# Side-chain changes in a nanobody against an AlpA family protein

The target is an AlpA family phage regulatory protein from Betaproteobacteria.

Target sequence: MTKTVHAPLKRIFLDLPAVAEVVALSESTVQELVRLGQFPLPRQTSGRRVGWLVREVEEWAESRPASTLPPPANTGAKKARRATTQPRA

Starting nanobody, numbered sequentially rather than by an antibody scheme: EVQLVESGGGVVQPGGSLRLSCAASGFTSSISVMYWYRQAAGIERELIASIGEGGNTKYVDSVKGRFTISRDNSENTMYLQMNSLRAEDTGLYYCAAIVFISSSIAEQYWGQGTLVTVSS

Backbone model:
């Protein structure tokens, strides 16, 4: 049957778990970006179900600014040490 | 149950203004994004504006500068202020909403539509 699915199928739509994986974020982070209007709008796929068009997710990714990590805001560890690099945004 | 109810449609002359409302009720989770679509005769339904729970808005080019979407999260109501209306804006306007049912599932709900007619 599968001499081999050597090349993966080209995806057109992603559901929430898949889009989170593709953009290297958690599902809850993707949901938060949707709530903030900072993620592409999904499209109707079947009935009430929606999914994200891969091309639109790629366009979103390309519009992300290059990282310019802010100065660390934490002194919560404060052990007389200076600020530490913020792990992530 | 879950309902989206549009109101505010009517007949208006070119250059006029109209304000649409969409009242959401029965949702057990917060609504992540609300949308306005419109459908003119013989044309597919077109997304024209969206607003996220955080207030960020998006518009299609044909309505930018003329339409303003807004949202009152405490009343679960969305509005569309339509100014400088043109004949091409005539159509049935639908409210839609995206809700996450679980961490893995997003669903879309629709209202019944409200008619906007722009004619002299």
């Amino acid at each position: 049957m599968t001499k081999t699915v050597h090349a993966p199928l080209k995806r057109i739509f992603l559901d929430l778990p898949a889009v989170a994986e593709v953009v290297a974020l958690s599902e809850s982070t993707v949901q938060e970006l949707v709530r903030l209007g900072q993620f592409p709008l999904p499209r109707q796929t079947s009935g009430r179900r929606v999914g994200w068009l891969v091309r639109e997710v790629e366009e979103w990714a390309e519009s992300r600014p290059a990282s310019t990590l802010p100065p660390p805001a934490n002194t919560g560890a404060k052990k007389a040490r200076r600020a530490t690099t913020q792990p992530r945004a | 149950e879950v309902q989206l109810v549009e109101s505010g449609g009517g007949v208006v002359q070119p250059g006029g203004s109209l304000r649409l409302s969409c009242a959401a009720s029965g949702f057990t989770s917060s609504i992540s994004v609300m949308y306005w679509y419109r459908q003119a005769a013989g044309i597919e339904r077109e997304l024209i504006a969206s607003i996220g729970e955080g207030g960020n808005t998006k518009y299609v080019d044909s309505v930018k500068g003329r339409f303003t979407i807004s949202r009152d999260n405490s009343e679960n109501t969305m509005y569309l202020q339509m100014n400088s209306l043109r004949a091409e804006d005539t159509g049935l306007y639908y409210c839609a909403a995206i809700v996450f049912i679980s961490s893995s599932i997003a669903e879309q709900y629709w209202g019944q539509g409200t008619l906007v007619t722009v004619s002299s």

Every structure and effect described here comes from a computed model of the complex, not from measurement.

## 1. A106F

The change A106F, in the binder's CDR3 loop, is predicted to diminish binding. Neither the starting design nor this one can be placed reliably on the target, so contacts cannot explain why the large aromatic ring fares worse than a methyl group. The starting sequence remains the working design.

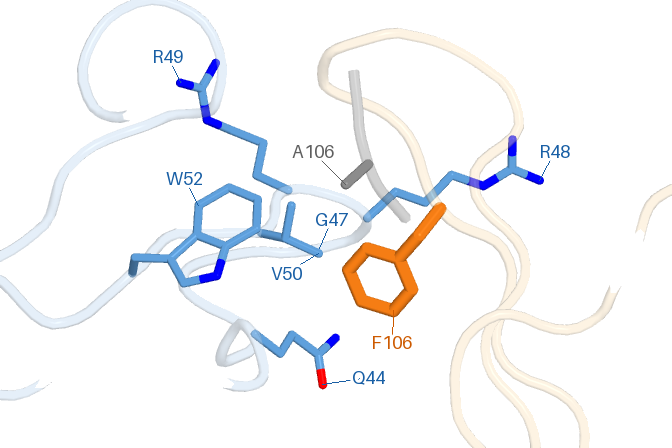
A106F is shown with the old side chain in gray, the new one in orange and target residues, including Gln44, Arg48 and Trp52, in blue. Each close-up shows one of several predicted models, with close polar atoms joined by dashes; some don't hold up in repeat predictions, and the text doesn't count them.

## 2. I98L

With I98L, also in CDR3, the nanobody is predicted to bind far better. The previously uncertain complex takes on a defined arrangement, with Leu98 resting against target Pro42 and Val50. Leucine and isoleucine are equal in size, but leucine branches one carbon farther from the backbone, so the gain probably comes from shape. This becomes the working design.

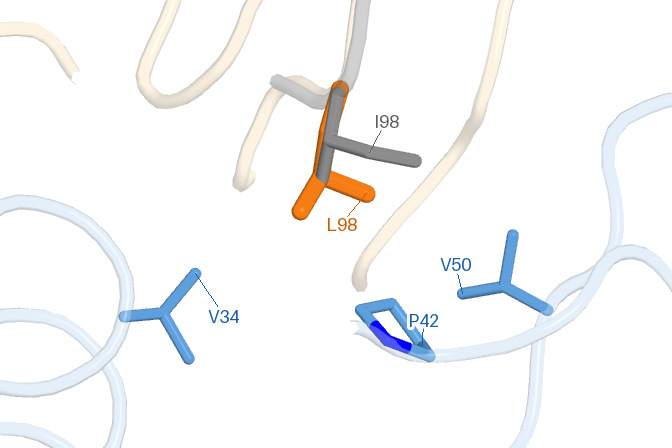
I98L is shown with target Val34, Pro42 and Val50.

## 3. Y35P

The CDR1 change Y35P is favored by the calculation. Proline lies against target Leu41, as tyrosine does, and the differences appear elsewhere. Binder Leu47 now reaches target Leu41, and binder Lys58 meets target Gly37. Meanwhile, binder Gly54 loses its backbone hydrogen bond to target Arg35, and Leu98 leaves target Val50. The smaller ring may let the nanobody settle differently around Leu41. The working design now carries I98L and Y35P.

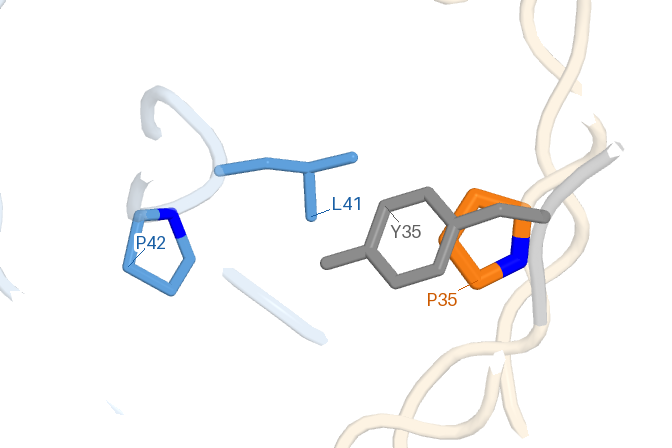
Y35P is shown with target Leu41 and Pro42.

## 4. K58Y

In CDR2, K58Y is predicted to diminish binding. Lys58 lies against target Gly37, whereas tyrosine finds no consistent partner. Glycine leaves the backbone of this target loop accessible, and a flexible lysine may follow that surface more easily than a rigid ring can. Lys58 is retained.

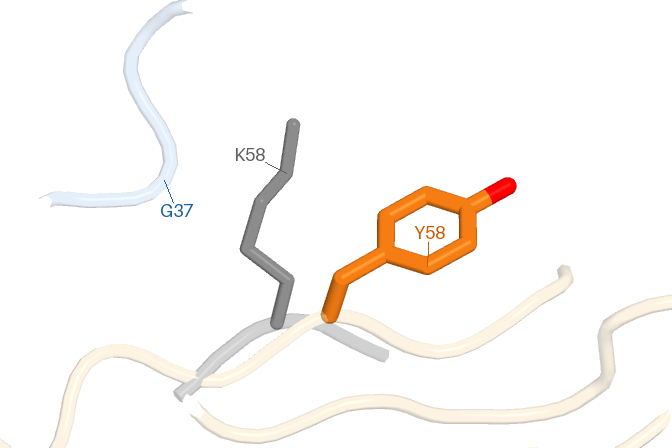
K58Y is shown with target Gly37.

## 5. S102F

The CDR3 change S102F leaves predicted binding about the same. Ser102 only grazes target Gln31, and phenylalanine forms no lasting contact, so its added nonpolar surface appears to go unused. Binder Ser104 also loses its packing against target Pro17, without evident cost. The change is not adopted.

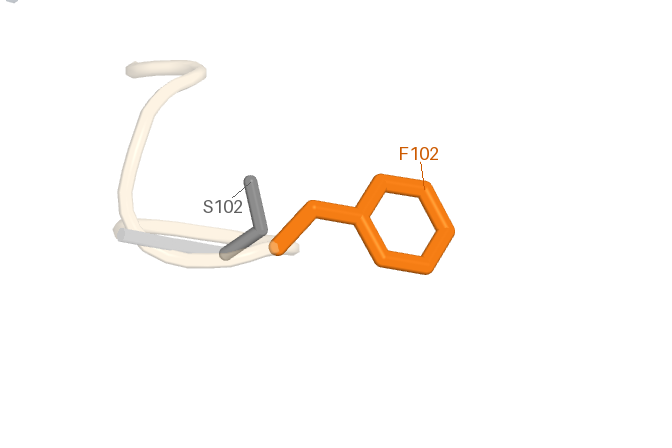
S102F is shown alone, with no target residue near enough to draw.

## 6. S32E

The calculation disfavors S32E, in CDR1. Ser32 both touches and hydrogen-bonds to target Arg35. Glutamate replaces these interactions with a salt bridge, but binder Glu53 loses its own salt bridge to the same arginine. Binder Lys58 also leaves target Gly37, although Ser102 gains a backbone hydrogen bond to target Gln31. The new carboxylate seems to displace an existing charge pair instead of adding one. Ser32 stays.

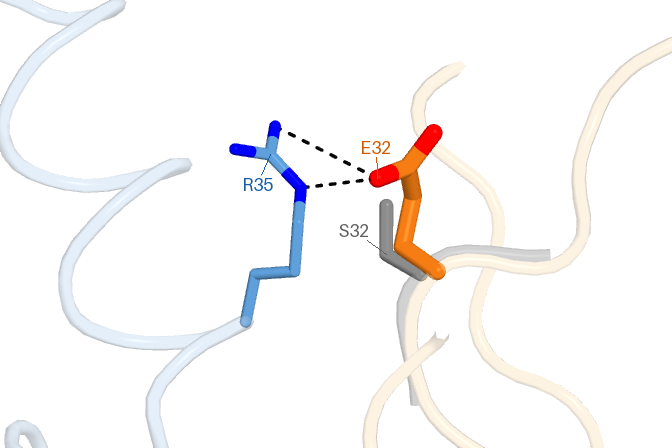
S32E is shown with target Arg35.

## 7. L98I

L98I restores the original CDR3 residue, now alongside Pro35, and the design is predicted to bind far worse. Isoleucine still touches target Pro42, and the only contact lost is between binder Lys58 and target Gly37, which hardly explains so large an effect. The result does agree with design 2: leucine is preferred with either tyrosine or proline at binder position 35. Leu98 is kept.

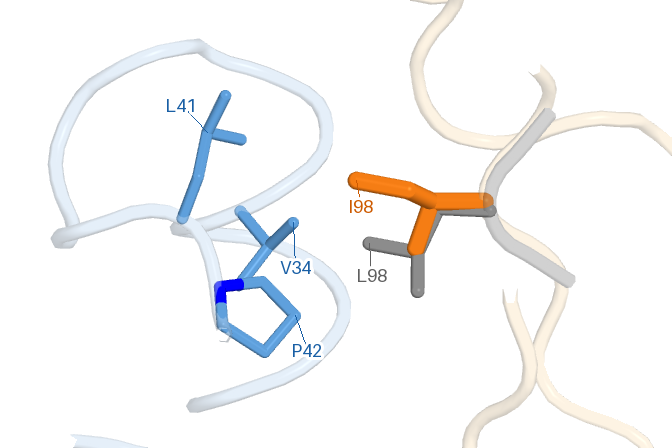
L98I is shown with target Val34, Leu41 and Pro42.

## 8. L98P

At the same position, L98P is strongly disfavored by the calculation. Leu98 sits against target Pro42, but with proline the nanobody has no dependable placement. Proline lacks leucine's reach and backbone NH and restricts the local conformation, any of which might disturb the base of CDR3. The working design is unchanged.

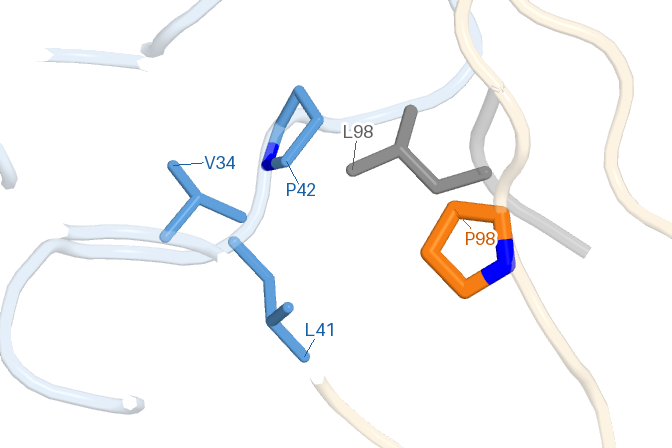
L98P is shown with target Val34, Leu41 and Pro42.

## 9. I105D

The calculation is essentially indifferent to I105D, in CDR3. Both side chains only brush target Leu16, and a new backbone hydrogen bond from binder Ser102 to target Gln31 brings no clear advantage. Burying a carboxylate is usually costly, so this tolerance suggests that position 105 is largely exposed to solvent. Ile105 remains.

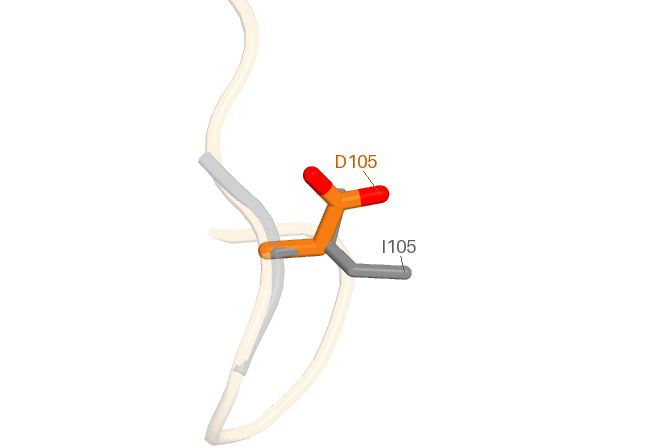
I105D is shown with no target residue within drawing distance.

## 10. F100Y

Adding a hydroxyl group in CDR3 through F100Y is predicted to diminish binding. Phe100 fits against Leu16, Gln31 and Val34, all in helical parts of the target. Tyrosine keeps Leu16 and Gln31 but loses Val34. Target Arg35 also loses its contacts with binder Ser32 and its salt bridge with binder Glu53. Accommodating the hydroxyl may shift the ring and the neighboring loops. Phe100 is retained.

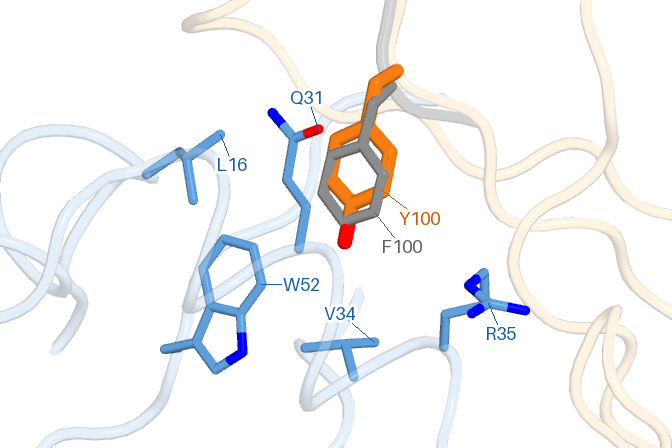
F100Y is shown with target Leu16, Gln31, Val34, Arg35 and Trp52.

## 11. F100H

With F100H at the same site, the nanobody is predicted to bind far worse. The model no longer settles on a trustworthy complex, so histidine's contacts cannot be assigned. Its smaller, more polar ring is plausibly a poor substitute for phenylalanine against target Leu16 and Val34. The change is set aside.

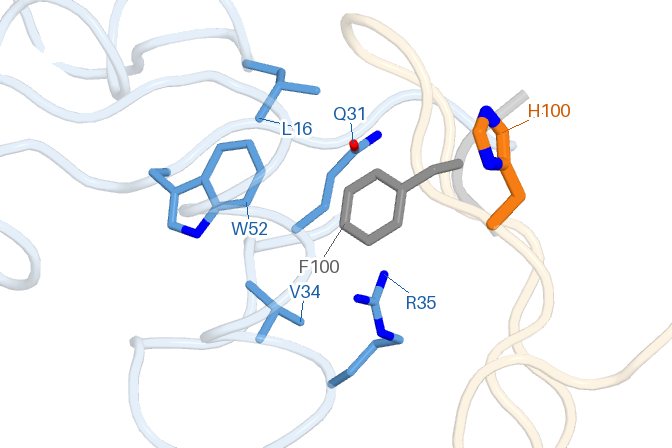
F100H is shown with target Leu16, Gln31, Val34, Arg35 and Trp52.

## 12. G52A

The CDR2 change G52A is predicted to boost binding. Glycine makes only glancing contact with target Arg35, while alanine lightly touches the stretch from Val34 to Gly37, where a target helix ends. Nearby, binder Glu53 and Gly54 gain backbone-to-backbone hydrogen bonds with Arg35, and binder Asn56 bonds to the backbone of Gly37. In exchange, binder Leu47, Asn56 and Lys58 lose their packing against target Leu41, Leu36 and Gly37, respectively.

Because alanine itself touches so little, the benefit may come from replacing a flexible glycine and steadying CDR2 for backbone pairing. G52A joins I98L and Y35P in the working design.

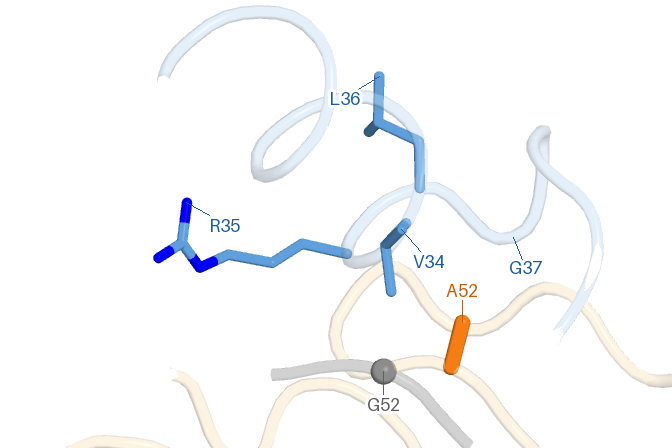
G52A is shown with target Val34, Arg35, Leu36 and Gly37.

## 13. S103P

Predicted binding is little altered by S103P, in CDR3. Residue 103 hydrogen-bonds to target Gln31 through its backbone, and proline, which still offers a carbonyl oxygen, preserves that bond. Binder Ser102 loses its backbone bond to Gln31, while binder Leu47 regains contact with target Leu41. The working design keeps serine.

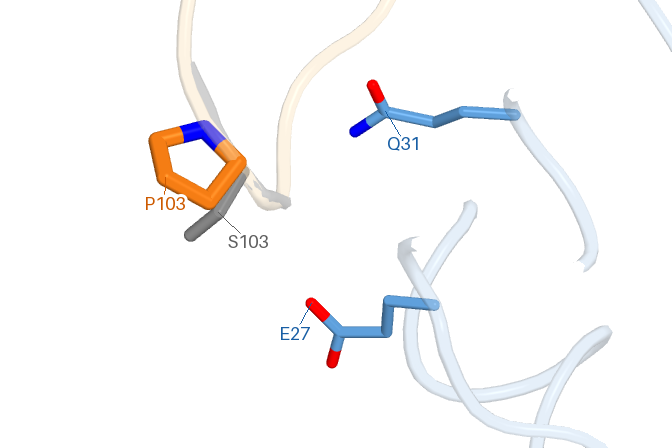
S103P is shown with target Glu27 and Gln31.

## 14. F100T

The CDR3 change F100T is predicted to diminish binding sharply. Threonine still meets target Gln31 but no longer reaches Leu16 or Val34, and renewed contact between binder Leu47 and target Leu41 does not compensate. Taken with the tyrosine and histidine designs, this suggests that the site needs a side chain that is both large and nonpolar. Phe100 stays.

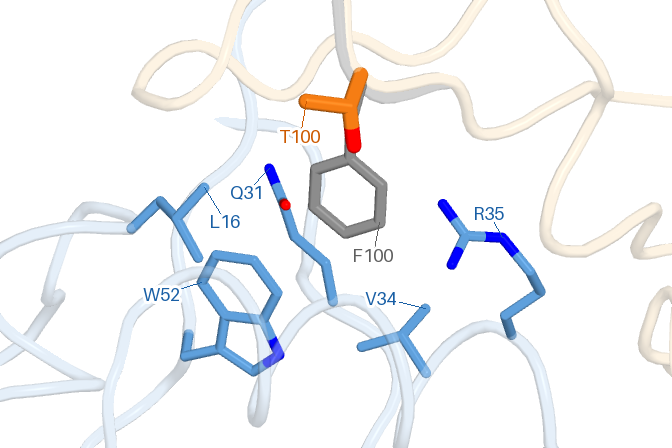
F100T is shown with target Leu16, Gln31, Val34, Arg35 and Trp52.

## 15. S50A

Removing a CDR2 hydroxyl through S50A is neutral in the calculation. Serine and alanine both skim target Leu41, so the hydroxyl appears to contribute little. Binder Asn56 moves its hydrogen bond from the backbone of target Gly37 to that of Leu36, apparently an even trade. Ser50 is kept.

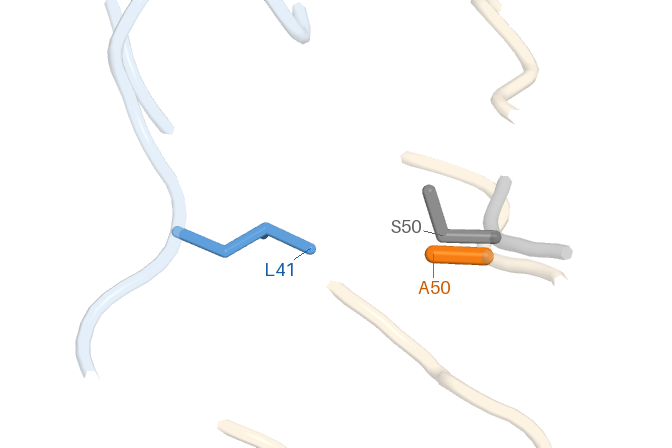
S50A is shown with target Leu41.

## 16. Y109G

A design carrying Y109G, at the end of CDR3, is predicted to bind far worse. Tyr109 lies against target Arg48, whereas the glycine design has no well-defined position on the target. An aromatic ring offers a broad surface for arginine's long chain and flat charged group. Losing that surface, loosening the backbone, or both could account for the result. Tyr109 is retained.

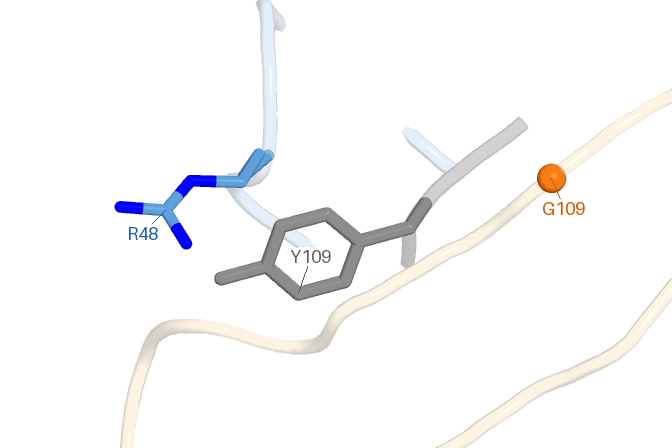
Y109G is shown with target Arg48.

## 17. S103T

In CDR3, S103T makes no appreciable difference to predicted binding. The backbone hydrogen bond to target Gln31 persists, and the other contacts are unchanged. Serine, proline and threonine thus perform alike, as is reasonable for a residue that engages the target through its main chain. The change is not carried forward.

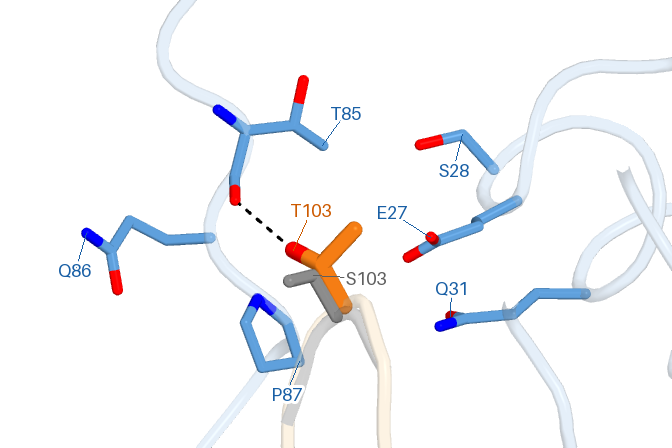
S103T is shown with target residues including Glu27, Ser28 and Gln31.

## 18. A52F

With A52F in CDR2, the nanobody is predicted to bind about as well as the working design. Phenylalanine makes fuller contact than alanine with target Arg35, Leu36 and Gly37, but binder Asn56 loses its hydrogen bond to the Gly37 backbone. These effects may cancel. The result also fits the idea that having a side chain here matters more than its size. Ala52 stays.

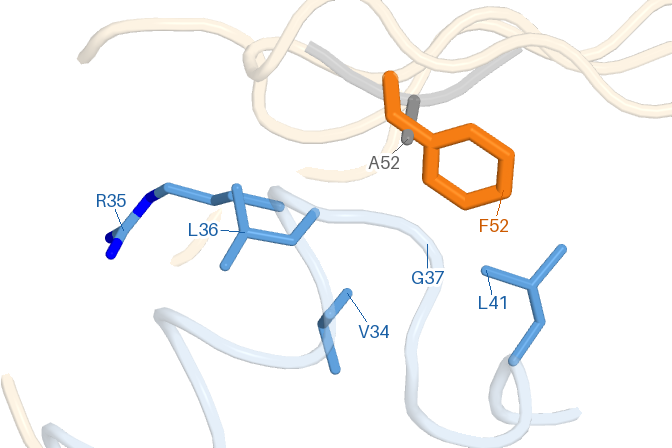
A52F is shown with target Val34, Arg35, Leu36, Gly37 and Leu41.

## The best design and what the target favors

The best design of the series is design 12, which combines Y35P, G52A and I98L. It is predicted to bind far better than the starting nanobody, and its interface is modelled with confidence.

Final sequence: EVQLVESGGGVVQPGGSLRLSCAASGFTSSISVMPWYRQAAGIERELIASIAEGGNTKYVDSVKGRFTISRDNSENTMYLQMNSLRAEDTGLYYCAALVFISSSIAEQYWGQGTLVTVSS

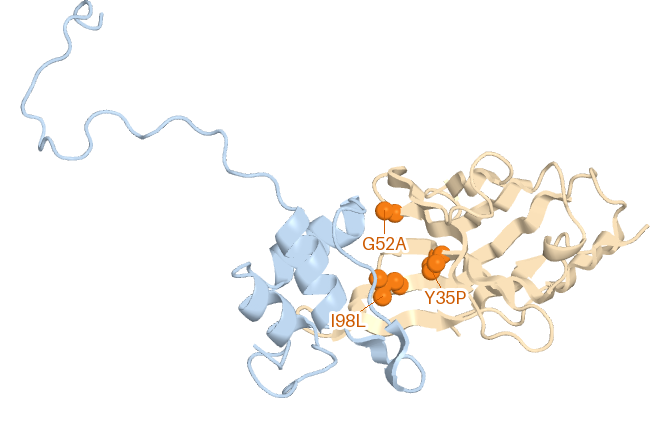
The whole final complex is shown with the target in pale blue, the binder in pale orange and the side chains introduced by Y35P, G52A and I98L as orange spheres.

The predictions favor a binder anchored by well-fitted nonpolar and aromatic side chains in CDR3. Position 98 calls for leucine against target Pro42, and position 100 for phenylalanine against target Leu16, Gln31 and Val34. Tyrosine at 109 is strongly preferred to glycine against target Arg48. In the model, that arginine also forms a salt bridge with binder Glu107 and a backbone hydrogen bond with binder Gln108. Further contacts, not tested by any change, join binder Val33 to target Val34 and Leu41, binder Ser104 to target Pro17 and Glu27, and binder Trp110 to target Gln44.

Along the target's Arg35 to Leu41 segment, the calculation favors compact proline over tyrosine at binder position 35, and alanine or phenylalanine over glycine at 52. Polar contacts complete this side of the modelled interface. Binder Glu53 pairs with the charge of target Arg35, Glu53 and Gly54 bond to its backbone, and binder Asn56 and Lys58 bond to the backbone of target Gly37.

Binder positions 50, 102, 103 and 105 tolerate the changes tried but gain nothing from them. The predictions argue against isoleucine or proline at 98, a smaller or more polar residue at 100, glycine at 109, tyrosine at 58, and a glutamate at 32 that may compete for an arginine already paired.